# Fitting a nanobody to a helical patch on a CinA domain

The surface we examined lay on a bacterial CinA C-terminal domain-containing protein. It consisted mostly of helices and a connecting loop, with nonpolar side chains set among acidic residues and arginines. We compared a series of nanobody designs on this patch, each made from and judged against the incumbent, the best design so far. No affinity measurements stood behind these comparisons; the structures and outcomes were all predictions.

The target sequence: MADRVIRNLAERLGAAFSGAKITLAVAESCTGGSLCAAITEIPGSSVYFLGGVVAYHNEVKTRELGVPEELIRSVGAVSEPAAIALADGVRRRFGADAGVGVTGIAGPGGGSPEKPVGTVCLGISADGVRHSGRRKFSGDRESVRGQAVAWALTELLLRVRAVGGETK

The starting nanobody: EVQLVESGGGLVQPGRSLTLSCAASGFTSDGYFDGWYRQAPGKQRELVAAIWSGSTFYADSVKGRFTISRDNAKNSIYLQMNSLRPEDTALYYCARGNIGSTSWRSLVWGQGTQVTVSS

A model of the two together, with the target as the first chain:
């Protein structure tokens, strides 16, 4: 797991979320729990991190996080709308101020021409505001997952700094 | 028997607005996915907008122009369509299913209302 970059991002995230008094819940798919692991590796993360769900199978996304099955059929589980729905769902489920959803194709299989291996979508839901993105990461399964974790931490950090009013 | 009835379609000029309504009967409003779909001639039916549990979805082609809303007291779902384009011409359907259940495969559909955007 986590190299120095991910640890540094997680430390900075913890300082920012704790300082702003904003809580976080996490929904993961392709990252398999690695985002939650990165967050909880930093002592004191329980101050802001309420918990997470590894919604790996699509049925779990629907049943546990309320992501409509019809949405998944329409736009796919690896999509910005699905990532936003995961973020919304986990935020509601945990009563958190912010939610993050990560879904993607870590490989080596599962890709398509439209969504090749390495495609990852991210959704962040907070205070009625939503952010999403899509990236294609290179490398093997472990590398794609690690890059997705780093990306999620980076985007969360940028959003919490904007809400908290502090600039670094 | 559970029914959904759409209304509000018609012929309009480009740039104008329409509001579609979907009246549901025999349903409680607890835990539903409500969606508006459209089917243009020669194309497959596509999800245009949806609302569930305080969350919304919009297809990229309508984002910023269309707004879905739900009035639980009237058991009605609305689609506000602004800045209409000829490409929005389609038969519009509403559909409803339960959230968090595999019974979503049994969506209830309306009969549809035609929207035609033409000079």
């Amino acid at each position: 797991m986590a190299d120095r970059v991910i640890r540094n991002l997680a430390e900075r995230l913890g300082a920012a979320f704790s300082g702003a008094k904003i809580t976080l819940a996490v929904a993961e798919s392709c990252t398999g729990g690695s985002l939650c692991a990165a967050i909880t590796e930093i002592p004191g993360s329980s101050v802001y991190f309420l918990g997470g769900v590894v919604a790996y199978h699509n049925e779990v996304k629907t049943r546990e996080l309320g992501v409509p099955e019809e949405l998944i059929r329409s736009v796919g589980a690896v999509s910005e709308p699905a990532a936003i729905a995961l973020a919304d769902g986990v935020r509601r489920r945990f009563g958190a101020d912010a939610g993050v959803g990560v879904t993607g194709i870590a490989g080596p299989g599962g890709g398509s021409p439209e969504k090749p291996v390495g495609t990852v979508c991210l959704g962040i839901s907070a205070d009625g505001v939503r952010h999403s993105g899509r990236r294609k990461f290179s490398g093997d399964r472990e590398s794609v997952r690690g890059q997705a974790v780093a990306w999620a931490l980076t985007e969360l950090l940028l959003r919490v700094r904007a809400v908290g009013g502090e600039t670094k | 028997e559970v029914q959904l009835v759409e209304s509000g379609g018609g012929l309009v000029q480009p740039g104008r607005s329409l509001t579609l309504s979907c009246a549901a009967s025999g349903f409680t409003s607890d835990g539903y996915f409500d969606g508006w779909y459209r089917q243009a001639p020669g194309k497959q039916r596509e999800l245009v907008a949806a609302i569930w549990s305080g969350s919304t979805f919009y297809a990229d082609s309508v984002k910023g122009r269309f707004t879905i809303s739900r009035d639980n007291a009237k058991n009605s779902i609305y689609l506000q369509m602004n800045s209409l384009r000829p490409e929005d011409t389609a038969l519009y359907y509403c559909a409803r299913g339960n959230i968090g259940s595999t019974s979503w495969r049994s969506l209830v559909w309306g009969q549809g209302t035609q929207v035609t955007v033409s000079s």

Numbering ran sequentially along each chain, with no antibody scheme, and every mutation was in the binder.

In the starting model, the binder's CDR2 loop laid W52 and F57 over target P68, L71, V75 and P81, while binder S53 and S55 supplied hydrogen bonds. Binder F33, Y37 and L107 gathered around target E70.

## 1. L107F

In our computational screen, L107F was predicted to weaken binding sharply. The CDR3 leucine had rested against target E70, and with phenylalanine the binder could no longer be placed reliably. The larger, rigid ring may not have fitted beside that glutamate. The starting design remained the incumbent.

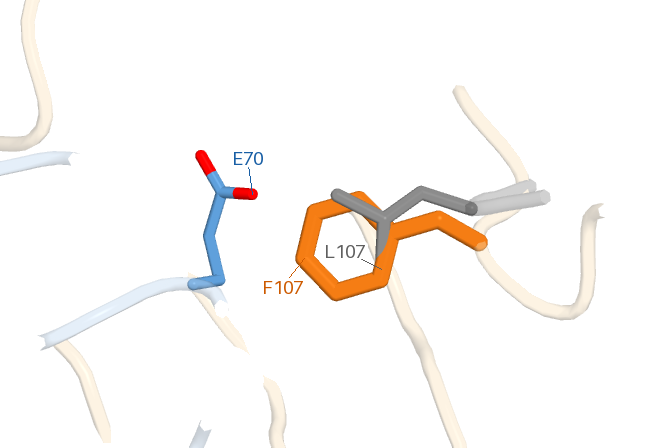
L107F near target E70, overlaid on the earlier pose, with the old side chain gray, the new one orange and the target blue. Throughout, dashed lines are the polar contacts of just the one model drawn; the text counts only contacts that most of the models share.

## 2. F57M+T102A

The complex bearing F57M+T102A was predicted to be much looser than the incumbent's, and we dropped the pair. Binder F57 had covered target L71, V75 and P81, whereas T102 in CDR3 only grazed target E59 and E69. No dependable pose emerged. Losing the ring seemed the likelier cause, although the mutations were not separated.

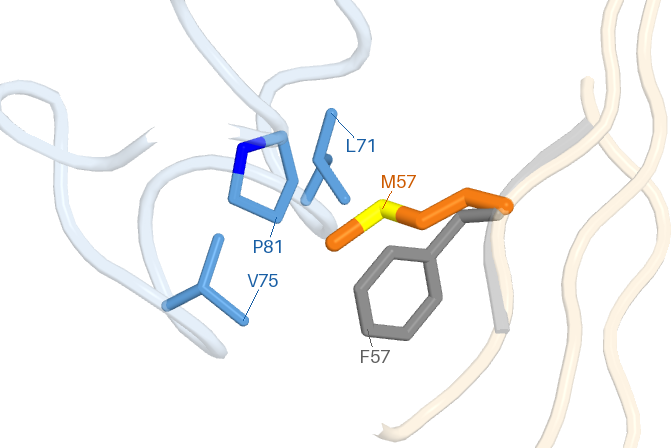
F57M laid onto the earlier pose, with target L71, V75 and P81.

## 3. S101K

With S101K, the binder was expected to grip the target about as well as before. This CDR3 serine had brushed target T62 and E69, and lysine brushed target R63 instead. The added charge apparently found no acidic partner, and serine stayed.

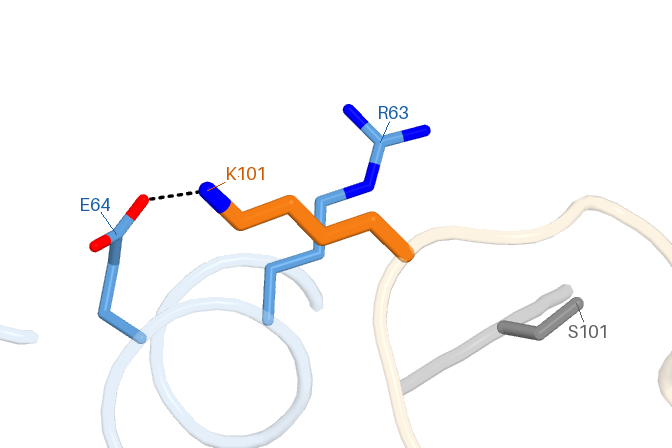
S101K with target R63 and E64.

## 4. S53Y

Our screen predicted that S53Y would strengthen binding. In CDR2, the serine's backbone had hydrogen-bonded to target R92; tyrosine lay against that arginine instead, and binder S55 also lost its bond to it. An aromatic ring offers an arginine a broad face, which plausibly outweighed both lost bonds. This design became the incumbent.

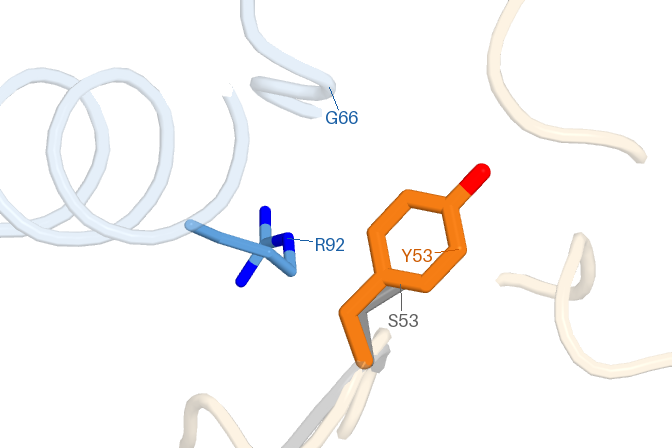
S53Y with target G66 and R92.

## 5. W52V+S101Q

With W52V+S101Q, the modelled complex was far looser than the incumbent's. Binder W52 had hydrogen-bonded to the backbone of target G66 and leaned on target P68 and L71, while binder S101 had no consistent contact. The new pose was uncertain, but valine has neither tryptophan's reach nor its ring NH, making it the stronger suspect. Neither mutation was kept.

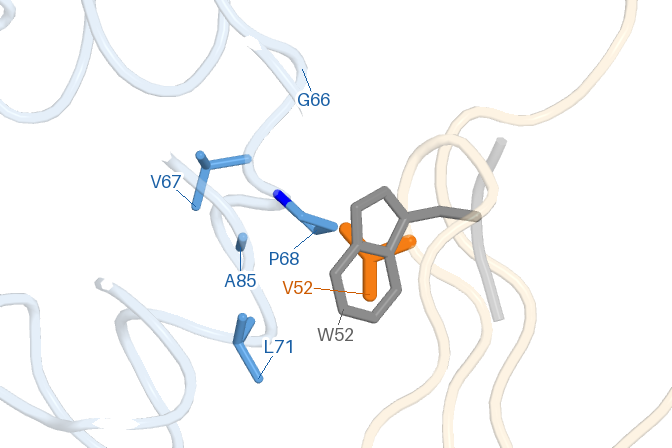
W52V superimposed on the earlier pose, with target G66, V67, P68, L71 and A85.

## 6. Y53S+L107V

With Y53S+L107V, the binder's predicted grip was much worse, and the incumbent stood. The pair removed the ring from target R92 and shortened the side chain against target E70, leaving no trustworthy pose. Serine at binder position 53 had supported a pose earlier, so the valine probably added to the damage.

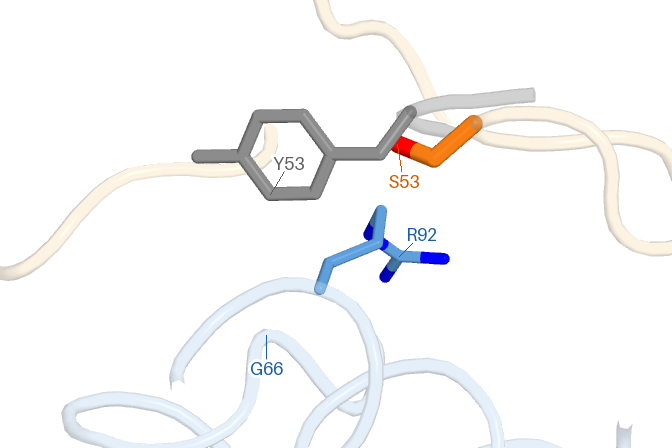
Y53S with target G66 and R92.

## 7. F33M+F57L

In the screen, F33M+F57L was predicted to weaken binding greatly. F33 in CDR1 had sat against target P68 and E70, and binder F57 against target L71, V75 and P81. Both replacements were hydrophobic, yet the model found no convincing arrangement, suggesting that ring shape mattered at one or both sites. We retained the phenylalanines.

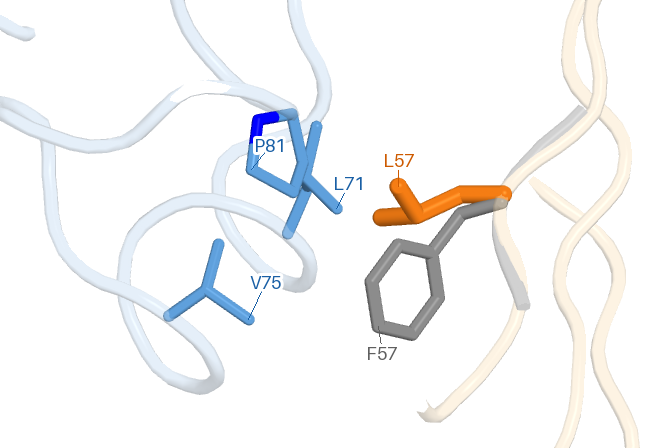
F57L placed on the earlier pose, with target L71, V75 and P81.

## 8. S55Q

The complex carrying S55Q was computed to be far looser than the incumbent's. This CDR2 serine had hydrogen-bonded to target D88. Glutamine can also donate hydrogen bonds, but it may have been too long for the space, an idea we could not check without a reliable pose. Serine was kept.

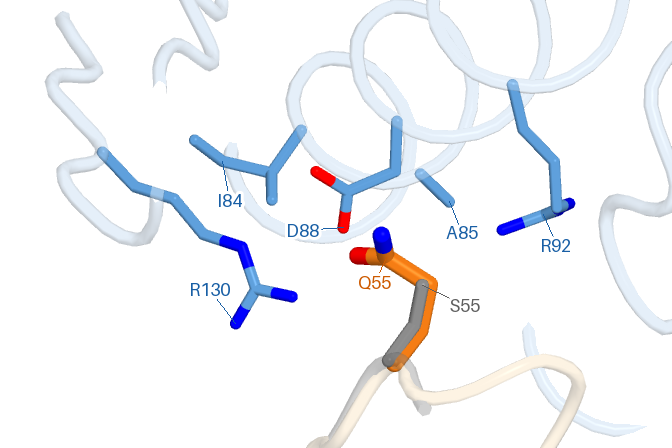
S55Q overlaid on the earlier pose, with target I84, A85, D88, R92 and R130.

## 9. F57M+G100F

With F57M+G100F, the binder was predicted to hold the target much less well, and its placement became unclear. Methionine again displaced the ring over target L71, V75 and P81, while phenylalanine replaced a CDR3 glycine that had skimmed target T62 and R63. The echo of design 2 pointed toward methionine, though either mutation could have contributed. We set both aside.

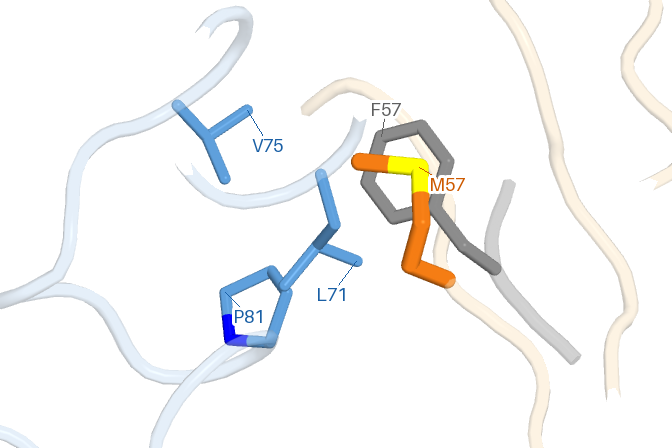
F57M with target L71, V75 and P81.

## 10. F57Y+G100L

In our screen, F57Y+G100L was predicted to strengthen binding, and both mutations went forward. Tyrosine preserved the aromatic cover on target L71, V75 and P81. Leucine, like the glycine before it, made only glancing contact with target T62 and R63, and binder W52 lost its hydrogen bond to target G66. These contacts did not explain the gain, and neither mutation could be credited alone.

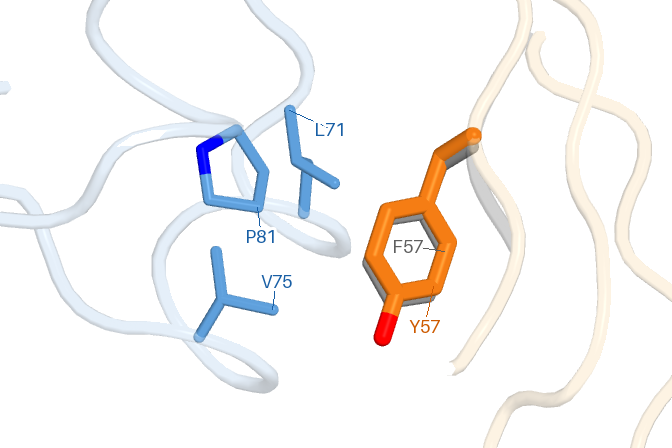
F57Y with target L71, V75 and P81.

## 11. Y53N+Y57I

The complex bearing Y53N+Y57I was expected to be much looser than the incumbent's. Two CDR2 rings went at once, one from target R92 and one from target L71, V75 and P81, and no credible pose remained. The smaller replacements presumably covered too little of one or both surfaces. The incumbent kept its tyrosines.

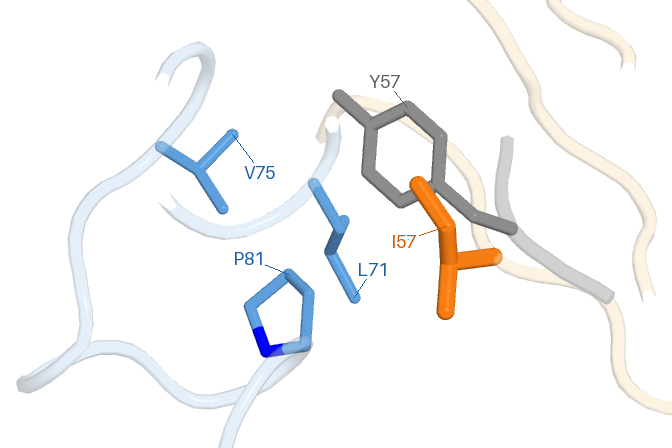
Y57I with target L71, V75 and P81.

## 12. N98P

With N98P, the modelled binder gripped the target better and became the incumbent. Neither residue at this CDR3 position made lasting contact with the target, but binder W52 regained its hydrogen bond to the backbone of target G66. Proline restricts backbone motion, so it may have helped indirectly by steadying the loop.

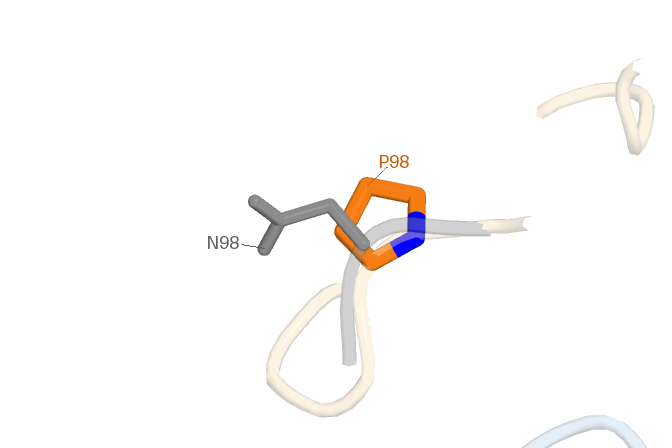
N98P, with no target residue close enough to draw.

## 13. I99V

Our screen predicted that I99V would leave binding essentially unchanged. The CDR3 isoleucine had touched target G66 and P68, whereas the shorter valine reached only the glycine. That contact with the proline seemed to count for little by itself. The incumbent was unchanged.

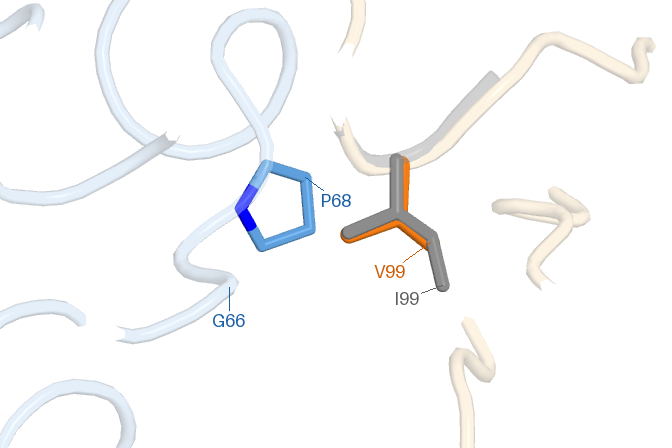
I99V with target G66 and P68.

## 14. Y53E+T102G

The complex with Y53E+T102G was predicted to be looser than the incumbent's, so neither mutation went forward. At binder position 53, ring packing on target R92 gave way to a backbone hydrogen bond, with no salt bridge despite the opposite charges. Binder T102 had by now settled against target E59 and T62, while glycine merely grazed target E69. Either loss of packing could have been responsible.

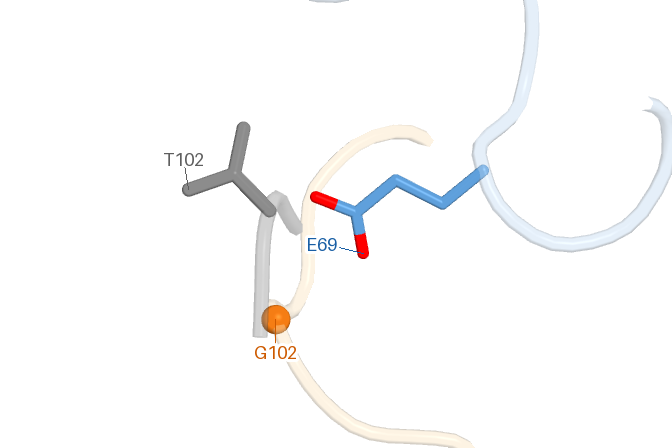
T102G near target E69, with the old binder laid onto the new pose.

## 15. I99L+S101L

With I99L+S101L, the binder was predicted to grip better, and we kept both mutations. Binder L99 still lay against target G66 and P68 and added a backbone-to-backbone hydrogen bond with target E69. Binder L101 pressed against that glutamate and made a backbone hydrogen bond to it, where serine had scarcely touched. Together, the leucines appeared to seat CDR3 more closely.

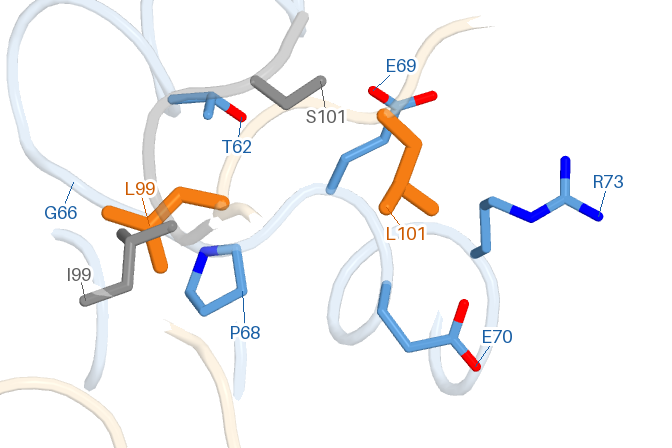
I99L+S101L with target T62, G66, P68, E69, E70 and R73.

## What the predictions favored

Design 15 was the best overall, carrying S53Y+F57Y+N98P+I99L+G100L+S101L. Its predicted binding was far better than the starting design's, and its interface was modelled with confidence.

Its sequence: EVQLVESGGGLVQPGRSLTLSCAASGFTSDGYFDGWYRQAPGKQRELVAAIWYGSTYYADSVKGRFTISRDNAKNSIYLQMNSLRPEDTALYYCARGPLLLTSWRSLVWGQGTQVTVSS

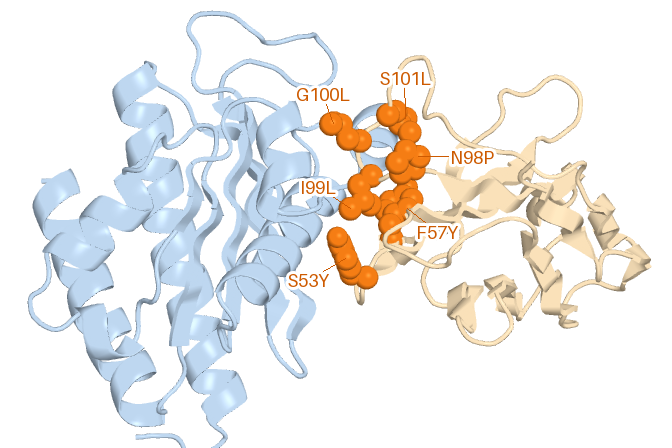
The final complex, with the target pale blue, the binder pale orange and side chains that differ from the start as orange spheres.

The predictions favored an aromatic CDR2. Binder W52 covered target P68, L71 and A85 and bonded to the backbone of target G66. Tyrosine at binder position 53 suited target R92, and phenylalanine or tyrosine at binder position 57 suited the nonpolar patch of target L71, V75 and P81. Between them, the small binder S55 bonded to target D88.

In CDR3, they favored proline at 98 and leucines at 99 to 101, with backbone hydrogen bonds to target E69, although each leucine arrived as part of a pair. Binder F33, Y37 and L107 continued to surround target E70.

The clearest things to avoid in the binder were glutamine at 55 and phenylalanine at 107, each costly alone. Every design that replaced an aromatic residue at 33, 52, 53 or 57 with a nonaromatic one also fared worse, always alongside a second mutation. On this surface, the predictions favored keeping those rings.